# Side-chain replacements in a minibinder against a Rhizoctonia Zn(2)-Cys(6) protein

The surface covered by this binder was mostly helical, with nonpolar patches among basic side chains and a few strand and loop residues at its edges. It belongs to a fungal Zn(2)-Cys(6) binuclear cluster domain protein from Rhizoctonia solani AG-3. The binder had 67 residues in three helices. However plausible they look, all the structures and binding effects here were computed, and none was measured.

Target sequence: MYFTFLTVDIVPGYVRLRKALPSFLHLVGADSTLYSEHPNGNLFVSLPRTLGVPRNELKRFLMYDTATALVLGIPPLVEYGYDGECHPASHGLEWIHGTPLTLVQAIAQVNSWRAGSRVPLNDWRVLEGRVLAWEPGPIVPDDENPGTGDVARLAVQESWRHAVLIYIYMGMWSFIS

Starting binder: MRRLSPEEEERKSRLLEKRLDFWDRIFSGGEPRFVSEEEMEEWERENGVTEEEEEELIRLVLESLRR

Predicted complex (target, then binder):
């Protein structure tokens, strides 16, 4: 379970996250490719497209909203859409603050399933396939003991993969049961 | 197509200016930044908006996005 890694910066900051919401929406609104209007009139933010822009502050907001919804079991502050693809590893930006962006996308979509989102969501098999195929690029070598760090890095990667797969399956069974 | 009136745009801009400084304190740095409760309270004293103003800001931002 990711709670330890996700709660260090997030749970005490939920009120702060809500206060940042208007600024987030304003910044997203500067690029009309990042949001759409649902036929029912509600706005939604494209999570893959927003993760793809070179704006780390937008990525941090998305990560906090996703982590907060996971930890607190509440709906995300933003209604997200998941059409399209984001390939953070192809831009060398898979890991931000110890959190893998590819897996954040899967977590966010399960959060939306749990919240009863009416935006079209990917089939769970698509999410499973992305998590199974997840190959984080080599982290930039940064210390004197790369071989020792490789074992710990692989253990962290596999822990993330398994925990996210479990969350997908739990969300699927909750949703369809 | 809907757009805010000039008065609404000016109101949105004034309220948003106060909140963009908060955004910059929390989200714009290259690394995550912890903001203490004391720093947060000081910021609110200097830059605070009422709950009504926060709701107004959210409404105005959402309206500006509807096309």
């Amino acid at each position: 379970m990711y709670f330890t890694f996700l709660t260090v910066d997030i749970v005490p900051g939920y009120v702060r996250l809500r206060k940042a919401l208007p600024s987030f929406l304003h910044l997203v609104g500067a690029d009309s490719t990042l949001y759409s209007e649902h036929p029912n009139g509600n706005l939604f933010v494209s999570l893959p497209r927003t993760l793809g822009v070179p704006r780390n502050e937008l990525k941090r907001f998305l990560m906090y909203d996703t982590a907060t919804a996971l930890v607190l079991g509440i709906p995300p502050l933003v209604e997200y859409g998941y059409d399209g693809e984001c390939h953070p590893a192809s831009h060398g930006l898979e890991w931000i603050h110890g959190t893998p962006l590819t897996l954040v996308q899967a977590i966010a979509q399960v959060n939306s399933w749990r919240a009863g989102s009416r935006v079209p969501l990917n089939d769970w098999r698509v999410l499973e396939g992305r998590v199974l195929a997840w190959e984080p690029g080599p982290i930039v070598p940064d210390d004197e003991n790369p071989g020792t760090g490789d074992v710990a890095r692989l253990a962290v990667q596999e822990s993330w993969r398994h925990a996210v797969l479990i969350y997908i399956y739990m969300g699927m069974w909750s949703f369809i049961s | 197509m809907r757009r805010l009136s000039p008065e609404e745009e000016e109101r949105k801009s004034r309220l948003l200016e106060k909140r963009l400084d908060f955004w910059d304190r929390i989200f714009s740095g290259g690394e995550p930044r912890f903001v203490s409760e004391e720093e947060m309270e000081e910021w609110e004293r200097e830059n605070g908006v009422t709950e009504e103003e926060e709701e107004e800001l959210i409404r105005l931002v959402l309206e500006s996005l509807r096309r």

Each mutant was made from, and compared with, the best design so far.

## W23D

W23D was predicted to destabilize the complex severely and was dropped. Trp23, in the binder's first helix, had nestled among the target's Ala20, Ser23, Phe24, Leu27, Glu57, Leu58 and Phe61. With aspartate, no reliable pose emerged. A short, charged side chain probably could not fill this largely greasy pocket.

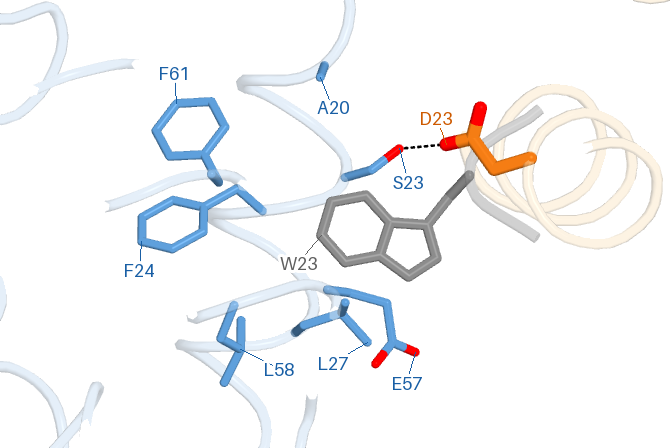
W23D beside target Ala20, Phe24, Leu27, Leu58 and Phe61, with the old side chain gray, the new one orange and target residues blue. Here and below, any dashes link polar atoms that lie close in one sampled model; the description keeps to bonds found in a majority of the models.

## L16I + L65I

With L16I + L65I, the modelled interaction got much weaker, and neither was kept. Leu16 in helix 1 had rested on target His26, and Leu65 in helix 3 on target Gly29 and Tyr35. The mutant could not be placed with confidence, and either replacement could have been responsible.

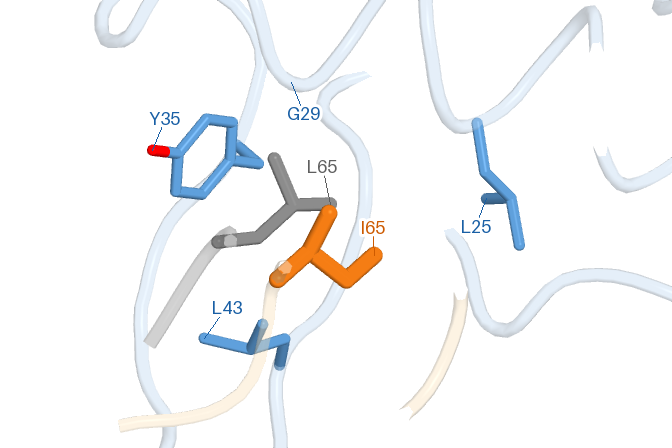
L65I with target Leu25, Gly29, Tyr35 and Leu43.

## L16I

L16I alone also underperformed badly in silico and was discarded. No dependable pose remained, so this replacement was enough to explain the previous result. Isoleucine branches closer to the backbone than leucine, which may have spoiled the fit against target His26.

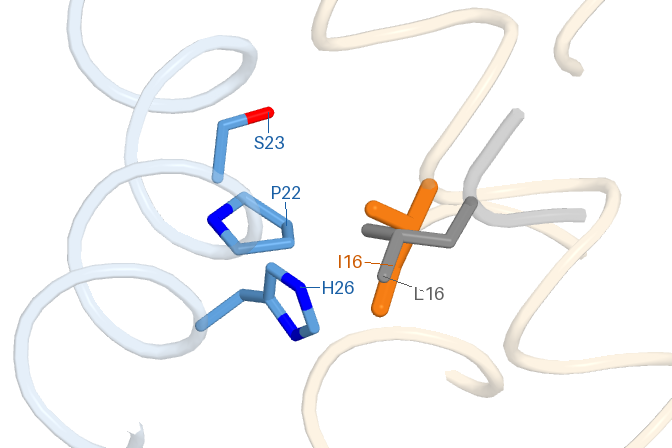
L16I with target Pro22, Ser23 and His26.

## L16F

L16F was far less likely to bind, by the model, so leucine stayed. The placement was again uncertain. With both an isomer and a larger ring faring poorly, the spot beside target His26 seemed to need leucine's particular shape.

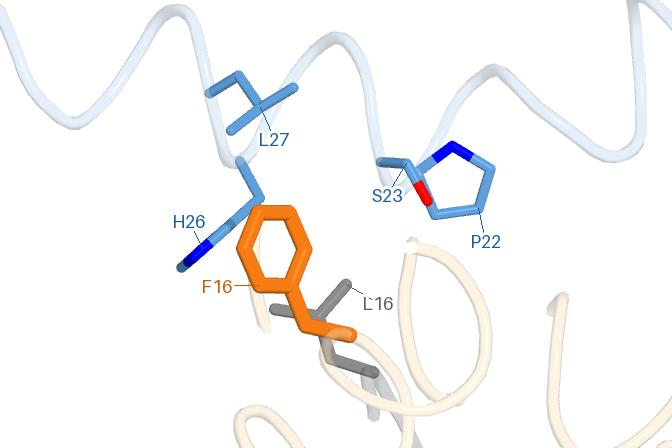
L16F, laid onto the earlier pose, with target Pro22, Ser23, His26 and Leu27.

## E54D + I58L

E54D + I58L was predicted to stabilize the complex and became the best design so far. In helix 3, Asp54 preserved glutamate's salt bridge to target Lys19, while Leu58 reached target Leu21 as well as the Pro22 that isoleucine had touched. The wider packing may have outweighed losses elsewhere, including binder Glu37's salt bridge to target Arg16, but neither replacement was tested alone.

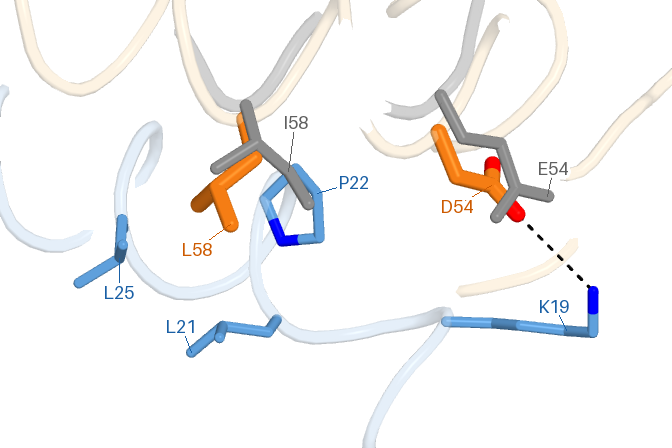
E54D + I58L with target Lys19, Leu21, Pro22 and Leu25.

## F34Y

F34Y left the modelled interaction about as strong as before and was not adopted. In a binder loop, Phe34 had made no lasting target contact, whereas tyrosine leaned on target Val8. That peripheral contact apparently added little.

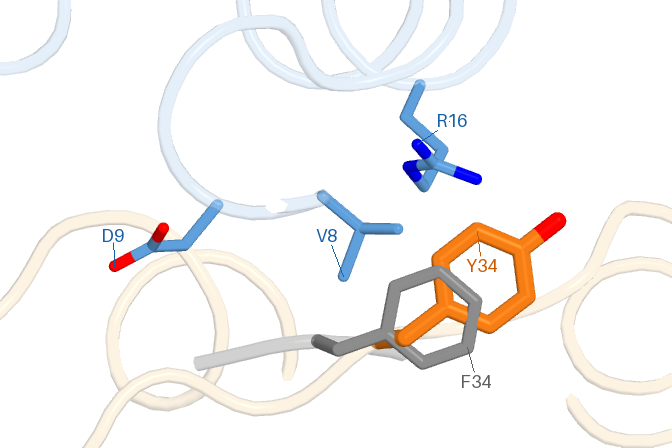
F34Y with target Val8, Asp9 and Arg16.

## D54L + R67K

The D54L + R67K mutant underperformed by a wide margin in silico and was set aside. Leu54 lay against target Lys19 and Pro22 but could not form aspartate's salt bridge to the lysine. At the binder's tail, both arginine and lysine only grazed the target. The lost charge pair was the likelier cause, although binder Glu51 gained one with target Arg18.

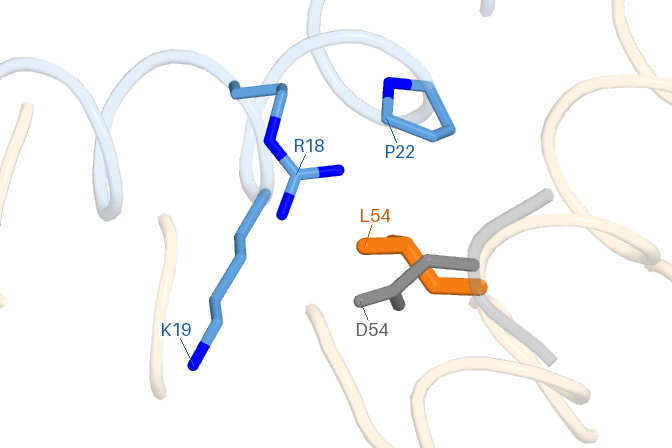
D54L with target Arg18, Lys19 and Pro22.

## S28Y + L58Q

S28Y + L58Q made the design much less likely to bind, by the model, and went no further. Ser28 in helix 1 had only brushed target Glu57 and Arg60, while Leu58 had covered target Leu21 and Pro22. No convincing pose was found. Polar glutamine on a nonpolar patch was one possible cause, and crowding by tyrosine another.

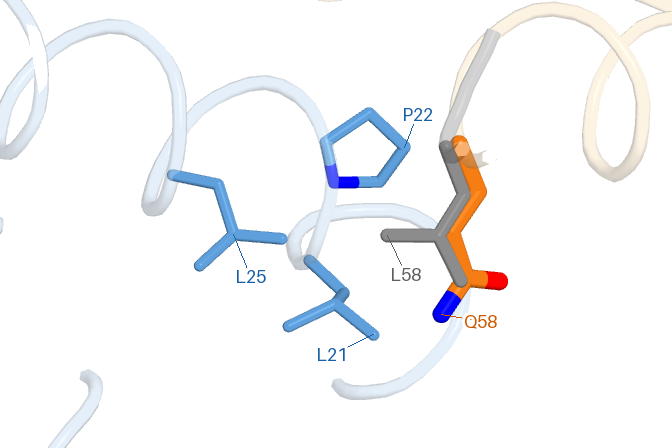
L58Q with target Leu21, Pro22 and Leu25.

## L20M

L20M outperformed the best design so far in silico and was carried forward. Both leucine and methionine at this helix 1 position merely skimmed target Ser23, so the contacts did not explain the gain.

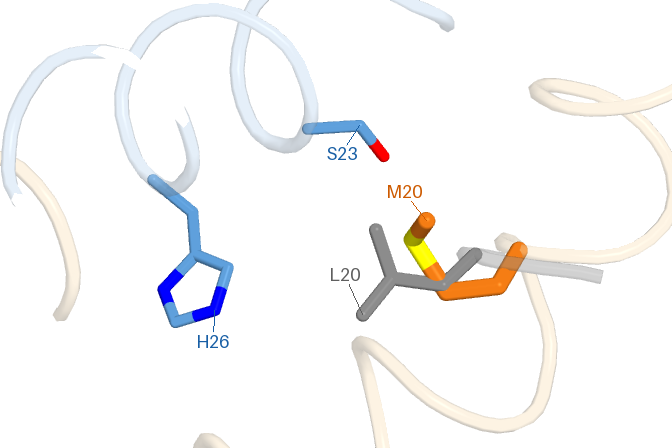
L20M with target Ser23 and His26.

## R19N

With R19N, the modelled interaction got stronger, and the replacement was kept. Arg19 in helix 1 had hardly met target Ser23. Asparagine hydrogen-bonded to that serine and to the backbone of target Lys19 and Ser23, and lay against target Pro22. Its short, neutral amide probably suited this close approach better than a long cation near a lysine.

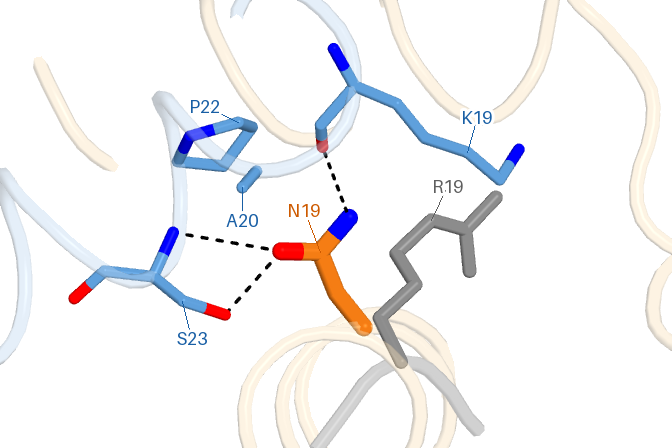
R19N with target Lys19, Ala20, Pro22 and Ser23.

## P32R

P32R was predicted to stabilize the complex and joined the design. The binder's loop proline had touched target Arg60, Tyr64 and His97, yet arginine found no steady partner. Elsewhere, binder Glu37 and Glu44 gained salt bridges to target Arg16, and binder Phe27 reached target Leu17, while some other contacts disappeared. The benefit may have been indirect, with removal of the rigid proline letting the binder settle differently.

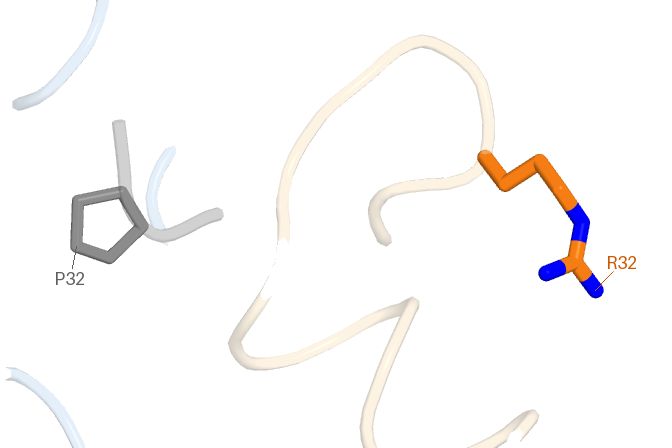
P32R, with the old binder laid onto the new pose and no target residue near enough to draw.

## E44K

E44K sharply weakened the modelled interaction and was rejected. Glu44 in helix 2 had formed a salt bridge with target Arg16. Lysine lost it and sat against target Lys19, probably exchanging attraction for repulsion.

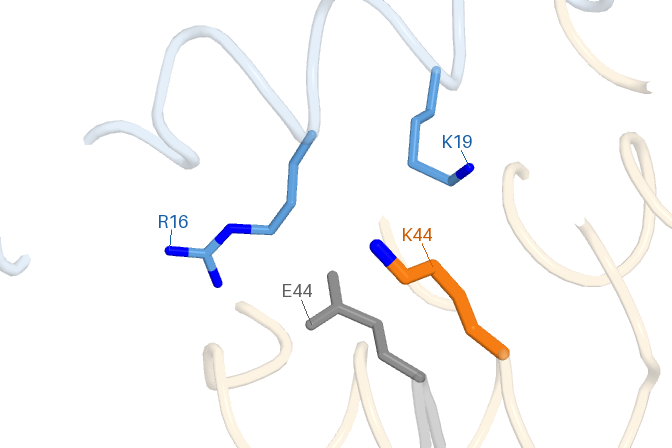
E44K with target Arg16 and Lys19.

## L57V

L57V was about as likely to bind, by the model, so leucine remained. Both side chains in helix 3 touched target Pro22, suggesting that a smaller nonpolar group was enough here.

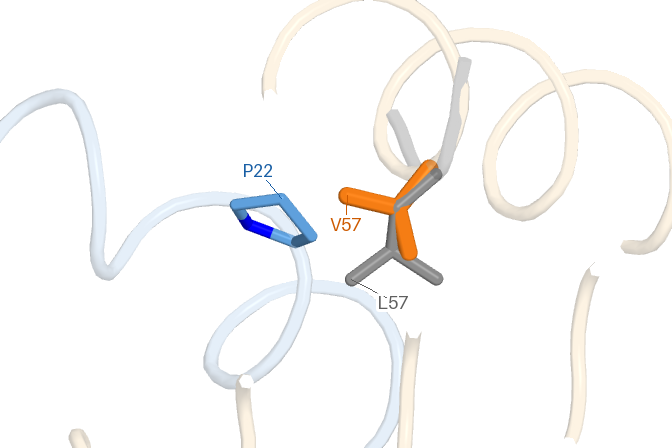
L57V with target Pro22.

## L65R

L65R was predicted to destabilize the complex greatly and was not retained. Leu65 had by now settled among target Leu25, Gly29, Tyr35 and Leu43. Arginine gave no trustworthy pose, presumably because its length and charge suited this nonpolar patch poorly.

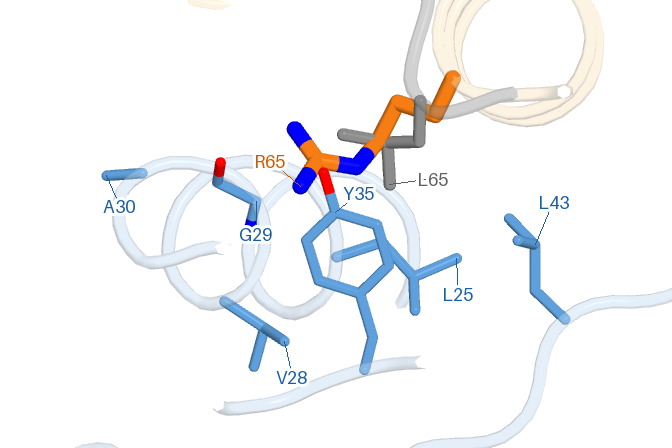
L65R, laid onto the earlier pose, with target Leu25, Gly29, Tyr35 and Leu43.

## F27W + L57A

F27W + L57A underperformed in silico and was left behind. At the end of helix 1, tryptophan kept phenylalanine's contacts with target Leu17, Glu57, Arg60, Phe61 and Tyr64 but lost Pro12 and Ala20. Ala57 still touched target Pro22. The larger ring may have seated less well, though alanine's reduced bulk could also have mattered.

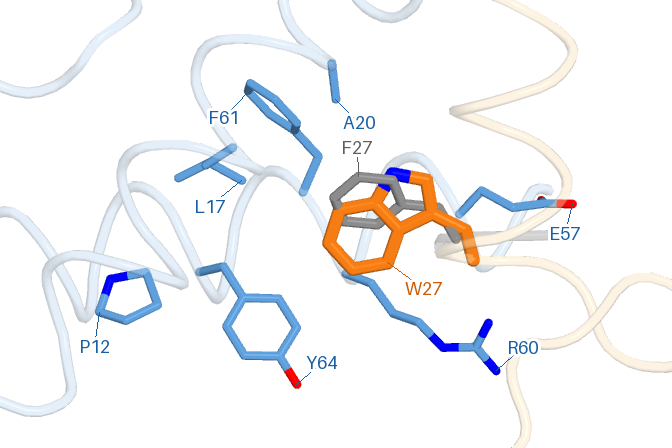
F27W with target Pro12, Leu17, Ala20, Arg60, Phe61 and Tyr64.

## N19L + M40Y

For N19L + M40Y, the modelled interaction got far weaker, and both were dropped. Leu19 lost asparagine's hydrogen bonds and scarcely reached target Pro22 and Ser23. The pose shifted, placing helix 2's Tyr40 on target His26, whereas methionine had lain on target Ile10 and Arg16. The salt bridges from binder Glu44 and Asp54 also broke. Either replacement might have driven the shift.

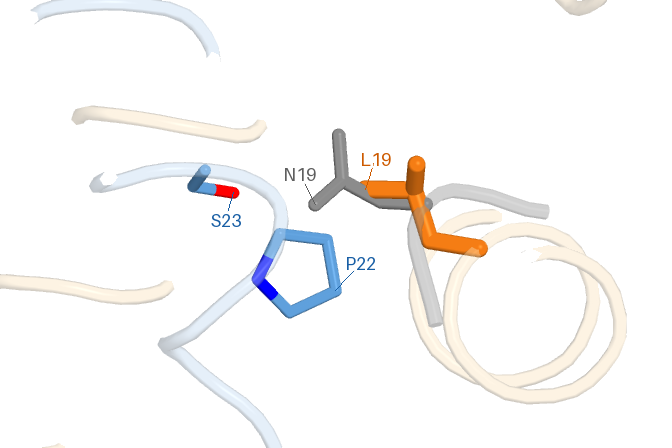
N19L, with the old binder laid onto the new pose, beside target Pro22 and Ser23.

## L58A + L62A

L58A + L62A was less likely to bind, by the model, and both leucines were retained. Leu58 had covered target Leu21 and Pro22, and Leu62 target Leu25. The alanines made only glancing contacts, and binder Leu65 also lost target Leu25. Helix 3 apparently needed more bulk along this face.

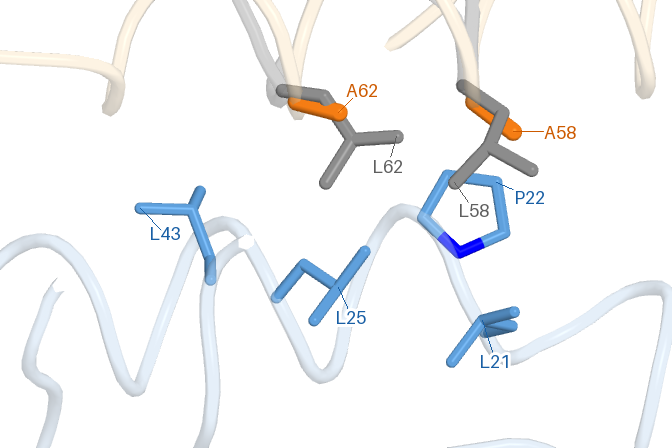
L58A + L62A with target Leu21, Pro22, Leu25 and Leu43.

## N19M

N19M was predicted to destabilize the complex, so asparagine stayed. Methionine lay against target Lys19 and kept a backbone hydrogen bond to target Ser23, but could not reproduce the amide's bonds. Binder Asp54 also switched from target Lys19 to Arg18. Together with the arginine and leucine results, this pointed to a preference for a compact polar side chain.

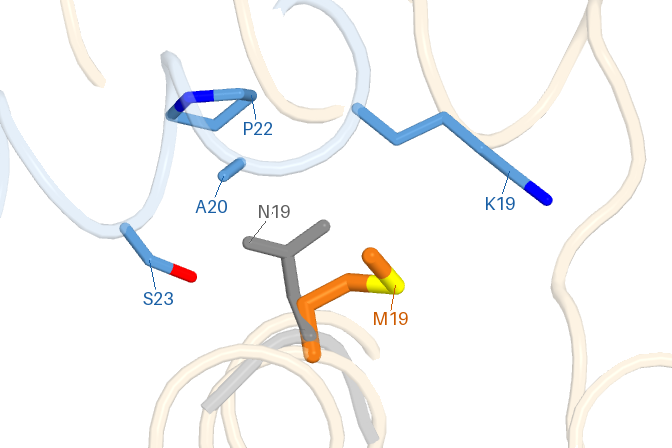
N19M with target Lys19, Ala20, Pro22 and Ser23.

## What the target wants from a binder

The best design overall carried R19N + L20M + P32R + E54D + I58L. It far outperformed the starting binder in silico, with a confidently predicted interface.

Final binder: MRRLSPEEEERKSRLLEKNMDFWDRIFSGGERRFVSEEEMEEWERENGVTEEEDEELLRLVLESLRR

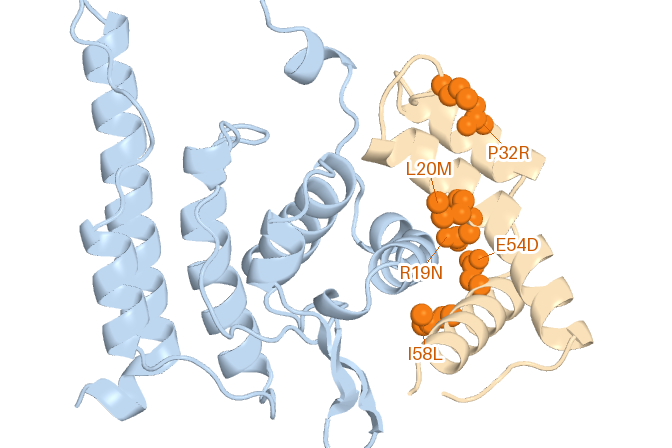
The final complex, with the target pale blue, the binder pale orange and side chains that differ from the start as orange spheres.

In helix 1, the predictions favored Trp23 in the pocket around target Phe24 and Phe61, Phe27 beside it, and Leu16 against target His26. They also favored Asn19 for hydrogen bonding around target Ser23. In helix 3, they favored leucines at 58, 62 and 65 along target Leu21, Pro22, Leu25 and Tyr35, while position 57 tolerated valine. Acidic binder residues at 44 and 54 complemented target Arg16 and Lys19. Met20 and Arg32 were preferred too, for less clear reasons.

The predictions argued against putting charge at binder positions 23 or 65, reshaping Leu16, or making position 19 nonpolar. They also disfavored trimming Leu58 and Leu62 together, and placing a positive charge at 44, opposite the target's basic patch.